The target is a Bacillota protein containing a ribosomal protein eL8/eL30/eS12/Gadd45 domain, and the sequence used may be just one domain of it.

Target sequence: MGLARKAGRLKVGAAACRQALARGEARLVVLACDGSDRTQRTFQELAARAGVPVLCPAGKKQLGHRLGCDEVAVTVITDPSLARAVRQTAPGAGASKTRG

The starting design was a 63-residue minibinder: DEDEEELEKLIKRLKKRLQELRQRKSSSTDSDTYQRELTEIIIEIIKKLNKWIRRKRKKKKKK

A model of the two together, with the target as the first chain:
Amino acid sequence: MGLARKAGRLKVGAAACRQALARGEARLVVLACDGSDRTQRTFQELAARAGVPVLCPAGKKQLGHRLGCDEVAVTVITDPSLARAVRQTAPGAGASKTRG
Amino acid sequence: DEDEEELEKLIKRLKKRLQELRQRKSSSTDSDTYQRELTEIIIEIIKKLNKWIRRKRKKKKKK
């Protein structure tokens, strides 16, 4: 068992985010609300299969502008406690269900 | 490692910002204002984590 290094708590871009979801590392998906239909469908489906909530707080230009990039369609937070804090603050996070 | 400690401090600070929003806005803020402020914090989280990751991976933009 080698020394594990955390490569960060965030993945940016479609390829990295798909990997994080496939590897069970994803804890929260932040998806641009005006991204392509393909991107939206892909990540909503991947997140649902992984049991990971999805938030769509802003459009791709807004997300990209604040990151110093042109546009960003999808990011994934992989830190469990940070993702939980965001989810607790955000109304209507996914995975809600009825209960007794 | 000091890099991991710096990241944990950043994450704790961001979580405190979220908690402060929940506390400050729970009683009197309309939902549009709350959503806007939440969006700003989410974007700041992504921005700061991405900046930290880019520092760790700065070899990606080599000449």

The target's site was a largely nonpolar surface formed by strand residues Leu10, Val30, Thr75 and Ile77 and helix residues Leu63, Leu67, Leu82 and Val86. Around it lay Arg9, Pro57, Arg66 and Thr89. The binder's first helix ran past target Arg9, Leu82 and Thr89, while its second crossed from Thr89 over Val30 to Leu10. All structures and effects described here were computed, and none was measured in an experiment.

## Variant 1: positions 21, 42 and 47

The substitutions were Leu21Arg, Ile42Val and Lys47Arg. Leu21 had rested on target Thr89, Ile42 on Val30, Pro57 and Val86, and Lys47 on Arg66. The predicted effect was strongly negative, and the starting design remained the running best. No reliable complex emerged. A shorter side chain at 42 may have loosened the nonpolar center, though any of the three could have been responsible.

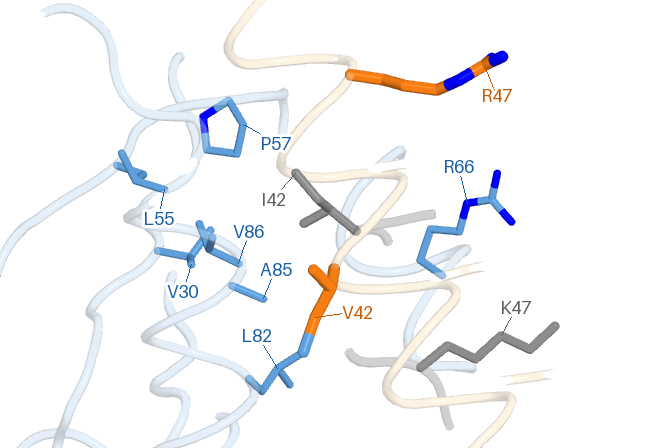
Ile42Val and Lys47Arg near target Val30, Pro57, Arg66 and Val86, with old side chains gray, new ones orange and target residues blue. Each close-up shows one of several predicted models, with close polar atoms joined by dashes; only those that persist from model to model count as bonds in the text.

## Variant 2: positions 40, 42 and 53

Glu40Arg replaced the salt-bridge partner of target Arg66, Ile42Met changed the residue on Val30, Pro57 and Val86, and Ile53Phe the one on Gly8 and Leu10. This variant was far inferior by the score and was dropped. Its placement was uncertain. Charge reversal beside Arg66 plausibly contributed, as might the reshaped nonpolar side chains.

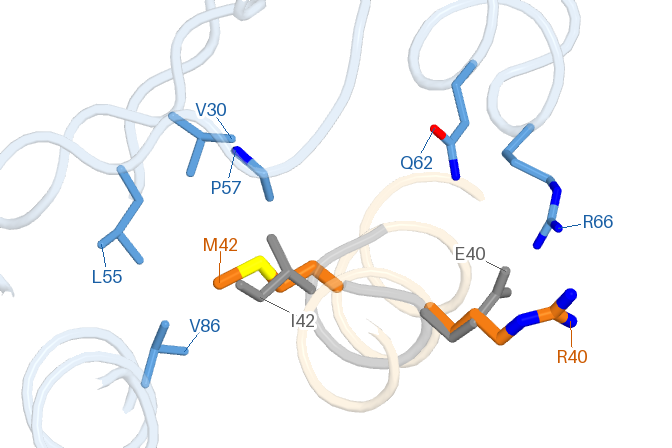
Ile42Met and Glu40Arg, laid onto the earlier design's pose, near target Val30, Pro57, Arg66 and Val86.

## Variant 3: positions 34, 47 and 53

Tyr34Leu, Lys47Glu and Ile53Lys came together. Tyr34 had lain against target Thr89 and hydrogen-bonded to its backbone, Lys47 had touched Arg66, and Ile53 had touched Gly8 and Leu10. The set was expected to hurt badly and was not kept. The binder had no dependable position on the target. Leucine cannot make tyrosine's hydrogen bond, which offers one explanation.

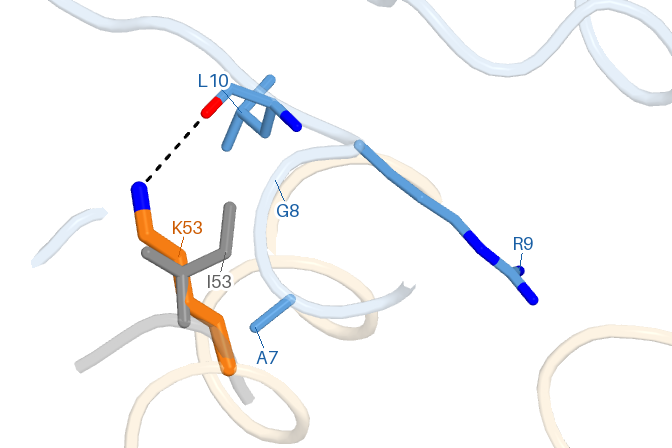
Ile53Lys beside target Gly8, Arg9 and Leu10.

## Variant 4: positions 38, 44 and 47

This variant combined Leu38Phe, Glu44Asp and Lys47Glu. Leu38 had contacted target Thr89 and Ala90, Glu44 had no lasting partner, and Lys47 lay along Arg66. It was predicted to bind more tightly and became the running best.

Phe38 kept the old contacts and also reached target Leu55, Val86 and Pro91, while binder Tyr34 gained contact with Pro91. Asp44 and Glu47 both formed salt bridges with Arg66. Fuller packing and complementary charge may each have helped. Lys47Glu alone was thus unlikely to explain variant 3.

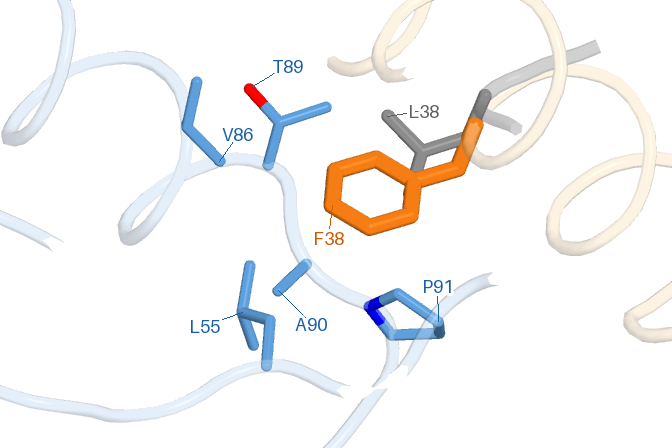
Leu38Phe among target Leu55, Val86, Thr89, Ala90 and Pro91.

## Variant 5: positions 38 and 53

Phe38Val shrank the residue spanning target Leu55, Val86 and Thr89 to Pro91, and Ile53Asn altered the one on Gly8. The predicted effect was about neutral, so neither was adopted. Val38 touched only Ala90, and binder Tyr34 lost Pro91, but Asn53 hydrogen-bonded to the backbone of target Gly8 and Leu10. Either these changes offset each other or the ring's extra contacts mattered little.

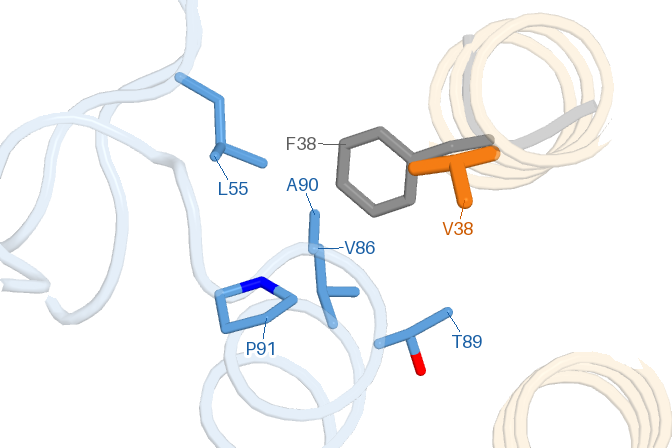
Phe38Val with target Leu55, Val86, Thr89, Ala90 and Pro91.

## Variant 6: positions 22, 38 and 49

Next came Arg22Gln, Phe38Ile and Leu49Met. Arg22 had contacted target Gln88 and hydrogen-bonded to Thr89, Phe38 had filled the patch between Leu55 and Pro91, and Leu49 had lain on Arg9 and Leu10. Much weaker binding was predicted, and the variant was discarded. No trustworthy pose was available to explain this. Since valine had been tolerated at 38, losing the ring seemed an insufficient cause.

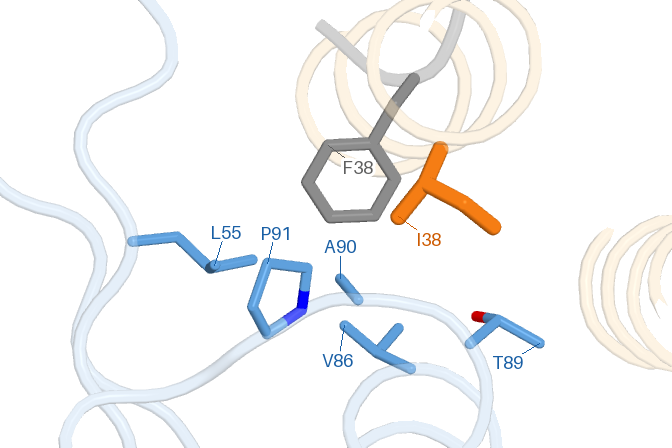
Phe38Ile near target Leu55, Val86, Thr89 and Pro91.

## Variant 7: positions 43 and 56

Ile43Leu changed a residue touching target Ala58, Gln62 and Arg66, and Lys56Val one with no regular target contact. The pair was superior by the score, and both were carried forward. Leu43 traded Gln62 for Leu63, while Val56 stayed off the target and binder Asp44 lost its salt bridge to Arg66. Leucine's branching may suit this nonpolar neighbor better, although an indirect effect of Val56 was not excluded.

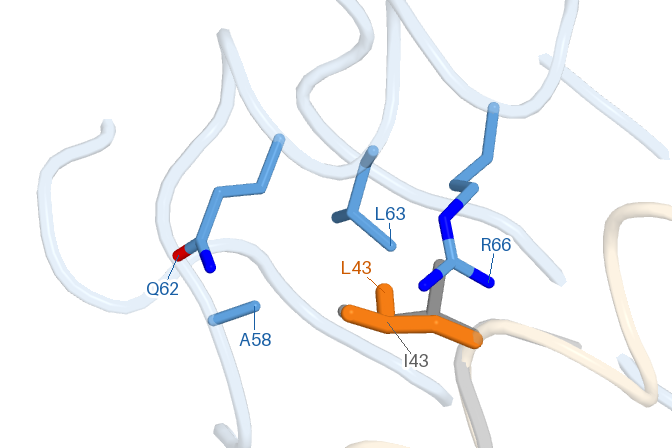
Ile43Leu with target Ala58, Gln62, Leu63 and Arg66.

## Variant 8: positions 4, 38 and 54

The substitutions were Glu4Asp, Phe38Asp and Arg54Lys. Glu4 had paired with target Arg9, Phe38 had covered the Leu55 and Val86 patch, and Arg54 had hydrogen-bonded to the Leu67 backbone. They were expected to hurt greatly, and the running best stood. The complex could not be modelled with confidence. A carboxylate at 38 would be costly to bury among nonpolar groups, making it a likely contributor.

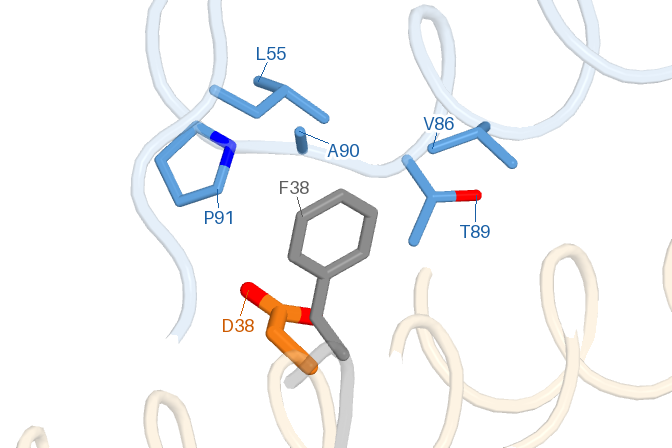
Phe38Asp near target Leu55, Val86, Ala90 and Pro91.

## Variant 9: positions 38 and 43

Phe38Tyr added a hydroxyl to the ring beside target Leu55 and Val86, and Leu43Lys replaced the residue on Ala58, Leu63 and Arg66. The predicted effect was large and negative, so both were left behind. No convincing pose resulted. Each substitution brought a polar group to a nonpolar contact, and the lysine may also have been repelled by Arg66.

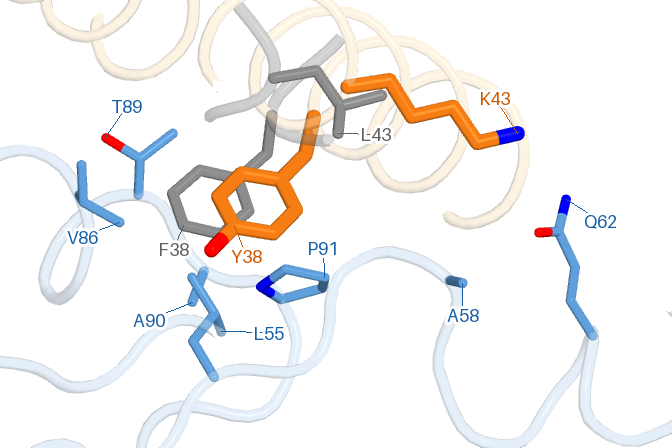
Phe38Tyr and Leu43Lys near target Leu55, Ala58, Gln62 and Val86.

## Variant 10: positions 15, 58 and 63

Lys15Ile was accompanied by Lys58Ala and Lys63Gln. Lys15 had lain across target Ser81, Leu82 and Ala85 and hydrogen-bonded to Ser81, whereas the other lysines had no stable contacts. The combination was expected to help and became the running best.

Ile15 kept the packing without the hydrogen bond, and Ala58 and Gln63 remained away from the target. Target Thr89 gained a backbone hydrogen bond with binder Leu18 and lost its bond to Arg22. Isoleucine probably suited Leu82 and Ala85, but removing positive charge opposite an arginine-rich target may also have counted.

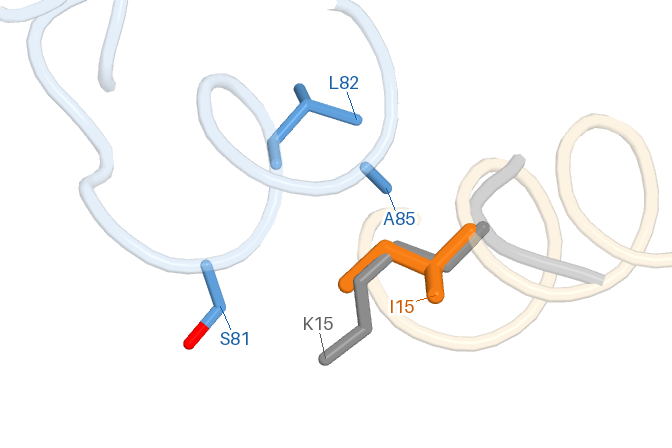
Lys15Ile against target Ser81, Leu82 and Ala85.

## Variant 11: positions 50, 53 and 60

This variant carried Asn50Met, Ile53Lys and Lys60Arg. Asn50 had touched target Leu67 and Ile53 had touched Gly8, while Lys60 had no steady partner. It was roughly level by the score and was not retained. Met50 added target Leu10, Lys53 hydrogen-bonded to the Leu10 backbone, and Arg60 stayed clear. Position 53 apparently accepted polar residues, which pointed to Tyr34Leu as the main suspect in variant 3.

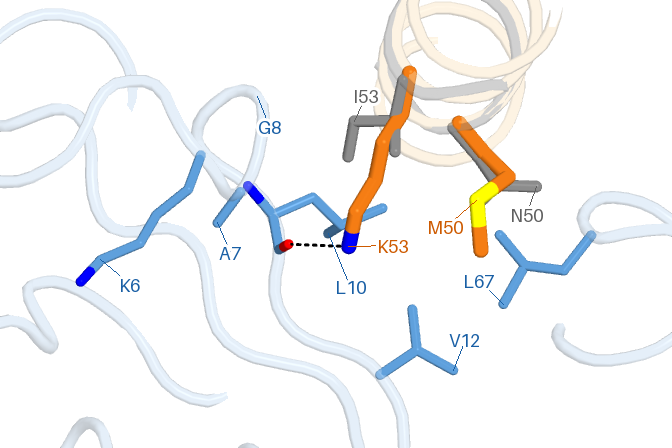
Asn50Met and Ile53Lys near target Gly8, Leu10 and Leu67.

## Variant 12: positions 34, 43 and 47

Tyr34Arg, Leu43Tyr and Glu47Arg were tried together. Tyr34 had contacted target Pro91 and Thr89, bonding to the latter's backbone. Leu43 had sat on Leu63 and Arg66, and Glu47 had formed a salt bridge with Arg66. The variant was predicted to bind far more weakly and was dropped.

Arg34 only grazed target Pro91, and Arg47 only brushed Arg66 and Leu67. Tyr43 added Pro57 and Ala58, but binder Ile42, Leu49 and Asn50 lost their contacts with Val30, Arg9 and Leu67, respectively. The missing hydrogen bond and salt bridge probably mattered, and the bulky Tyr43 may have shifted the helix.

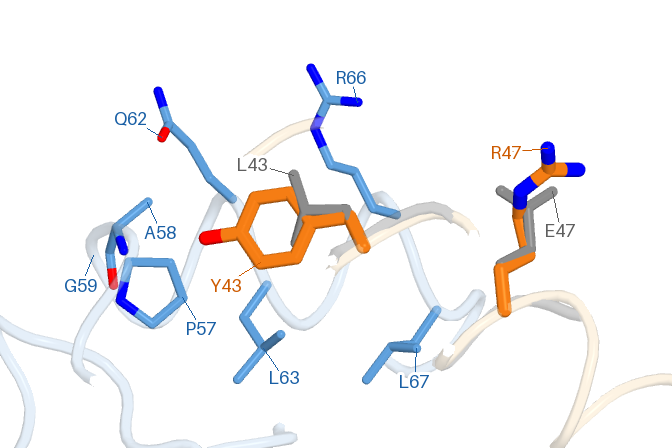
Leu43Tyr and Glu47Arg with target Pro57, Ala58, Leu63, Arg66 and Leu67.

## Variant 13: positions 8, 50 and 60

Glu8Arg changed a residue that scarcely reached target Arg9, Asn50Met the one on Leu67, and Lys60Arg one off the interface. Predicted binding was essentially unchanged, as was the running best. Neither arginine held a contact. Met50 touched target Leu10, Val12 and Leu67, and binder Lys25 bonded to the Ala93 backbone. Again, broader packing at 50 brought no evident gain.

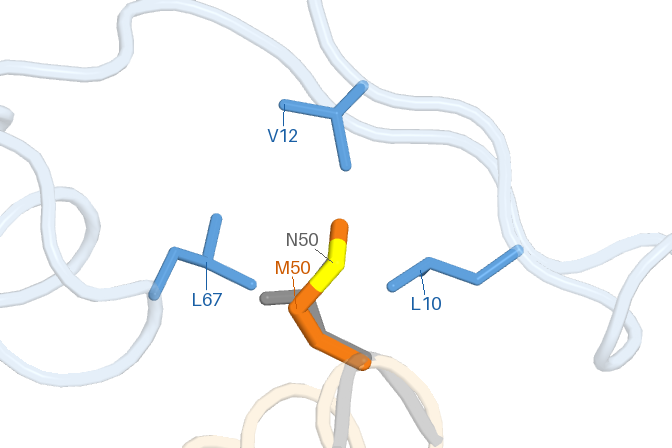
Asn50Met with target Leu10, Val12 and Leu67.

## Variant 14: positions 4, 38 and 46

Glu4Asp, Phe38Leu and Ile46Val each shortened a side chain. Glu4 had paired with target Arg9, Phe38 had spanned Leu55 to Pro91, and Ile46 had sat on Leu10, Val30 and Leu67. The set was expected neither to help nor to hurt appreciably, and was not adopted.

Asp4 lost the salt bridge, Leu38 kept only target Thr89 and Ala90, Val46 lost Val30, and binder Tyr34 lost Pro91. The contacts did not explain why so little changed. The result cautioned against crediting Phe38 alone for variant 4.

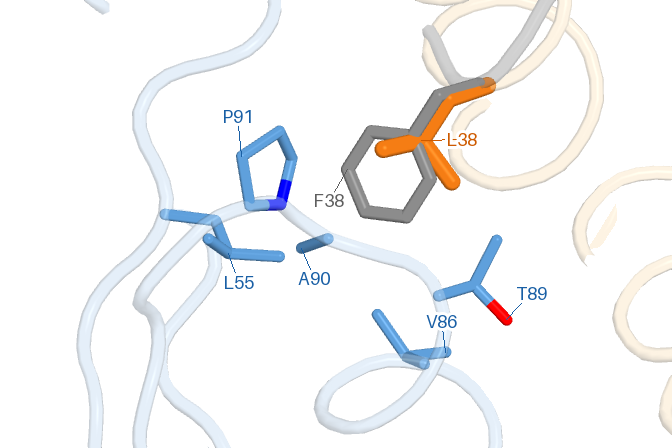
Phe38Leu with target Leu55, Val86, Thr89, Ala90 and Pro91.

## Variant 15: positions 14, 35 and 46

The substitutions were Leu14Tyr, Gln35Tyr and Ile46His. Leu14 had only skimmed target Leu82 and Gln35 only Pro91, while Ile46 lay on Leu10, Val30 and Leu67. There was no clear predicted effect, and none was kept.

Tyr14 remained marginal, and Tyr35 packed against target Pro91 and bonded to the Pro57 backbone. His46 added Leu63 and hydrogen-bonded to Thr75, which perhaps made its polarity acceptable. Binder Ile42 and Leu49 lost contact with Val30 and Arg9, possibly cancelling the gains.

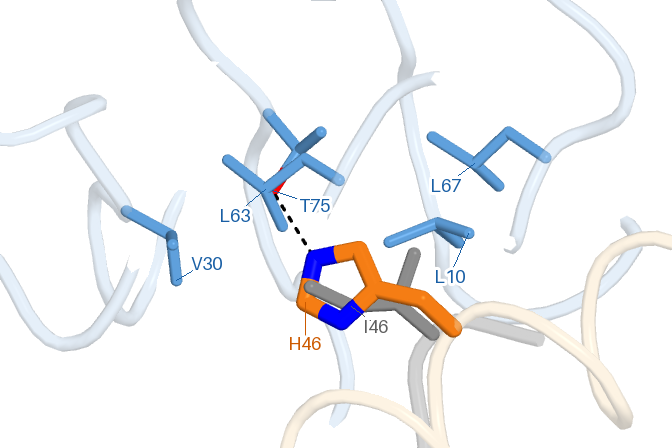
Ile46His among target Leu10, Val30, Leu63, Leu67 and Thr75.

## Variant 16: positions 38, 46 and 47

Phe38Asn, Ile46Arg and Glu47Arg replaced the ring by target Leu55 and Val86, the residue on Leu10, Val30 and Leu67, and a partner of Arg66. By the score this was greatly inferior, and it was set aside. No credible arrangement was found. Polarity at 38, a buried charge at 46 and repulsion from Arg66 were all plausible causes.

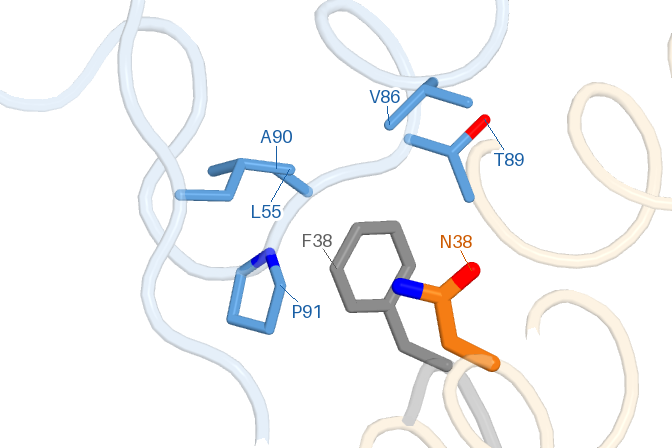
Phe38Asn, laid onto the earlier design's pose, near target Leu55, Val86 and Pro91.

## Variant 17: positions 21, 22 and 46

Leu21His, Arg22Asn and Ile46Leu came next. Leu21 and Arg22 had both touched target Thr89, with Arg22 also bonding to Gln88, and Ile46 had contacted Leu10, Val30 and Leu67. The variant was predicted to bind about as tightly as the running best, which it did not replace.

His21 and Asn22 stayed on target Thr89, while Leu46 moved to Ile77. Binder Lys25 bonded to the backbone of Gln88 and Ala90, perhaps compensating as Tyr34, Ile42 and Leu49 lost packing against target Thr89, Val30 and Arg9.

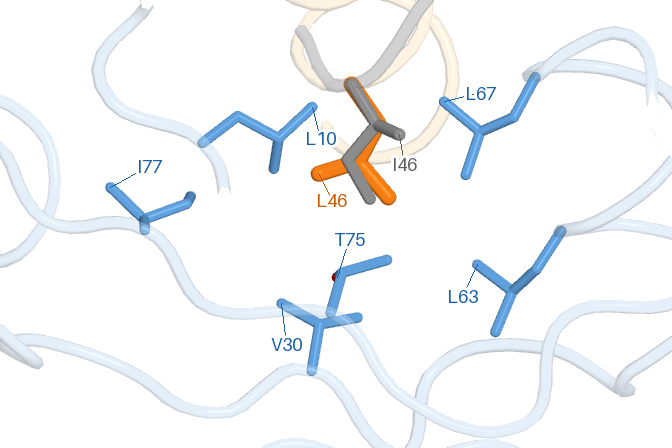
Ile46Leu with target Leu10, Val30, Leu67 and Ile77.

## Variant 18: positions 11, 15 and 42

This variant combined Ile11Lys, Ile15Met and Ile42Tyr. Ile11 had touched target Arg9 and Asp79, Ile15 had covered Ser81, Leu82 and Ala85, and Ile42 had met Val30, Pro57 and Val86. The predicted effect was negligible, and the running best stayed.

Lys11 formed a salt bridge with target Asp79 but sat near the like charge of Arg9, and Met15 preserved the old contacts. Tyr42 reached Val30, Leu63 and Ile77 and hydrogen-bonded to Thr75. Nearby packing rearranged, and binder Leu18 lost its bond to Thr89, so gains and losses may have balanced.

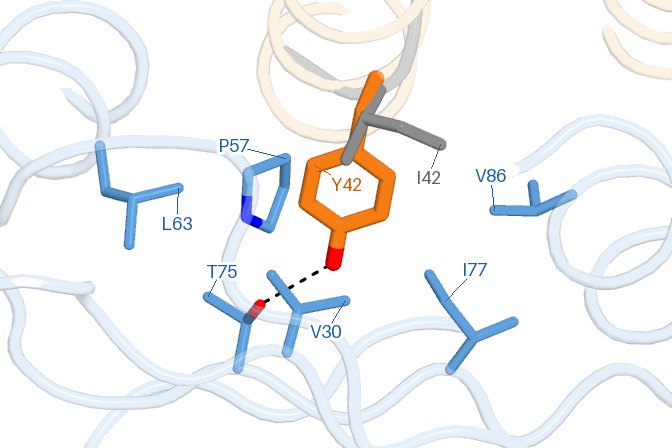
Ile42Tyr among target Val30, Leu63, Thr75 and Ile77.

## The resulting design

The overall best was variant 10, carrying Lys15Ile, Leu38Phe, Ile43Leu, Glu44Asp, Lys47Glu, Lys56Val, Lys58Ala and Lys63Gln. It was far superior to the start by the score, and its interface was predicted with confidence.

Final sequence: DEDEEELEKLIKRLIKRLQELRQRKSSSTDSDTYQREFTEIILDIIEKLNKWIRRVRAKKKKQ

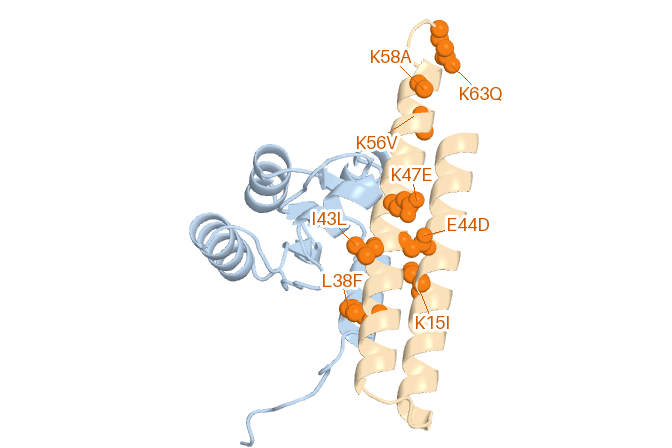
The whole final complex, with the target pale blue, the binder pale orange and side chains that differ from the start as orange spheres.

## What the target wants

The predictions favored a nonpolar binder face: Ile15 and Leu18 on the target helix bearing Ala85, Phe38 near Leu55 and Val86, Leu43 on Leu63, and Ile42, Ile46 and Leu49 across Val30 and Leu10. Position 38 tolerated leucine and valine, while 42 and 46 could take tyrosine and histidine, respectively, each bonding to target Thr75. At the edges, they favored Tyr34 bonded to the target's Thr89 backbone and acidic residues at 40 and 47 facing Arg66. Binder positions 50 and 53 were more permissive.

The predictions argued against positive charge at binder positions 40, 43, 46 and 47, polar groups at 38, and replacing Tyr34. Valine or methionine at 42 also appeared only in variants with large predicted losses. Because every variant combined substitutions, these preferences remain inferences from the pattern across them.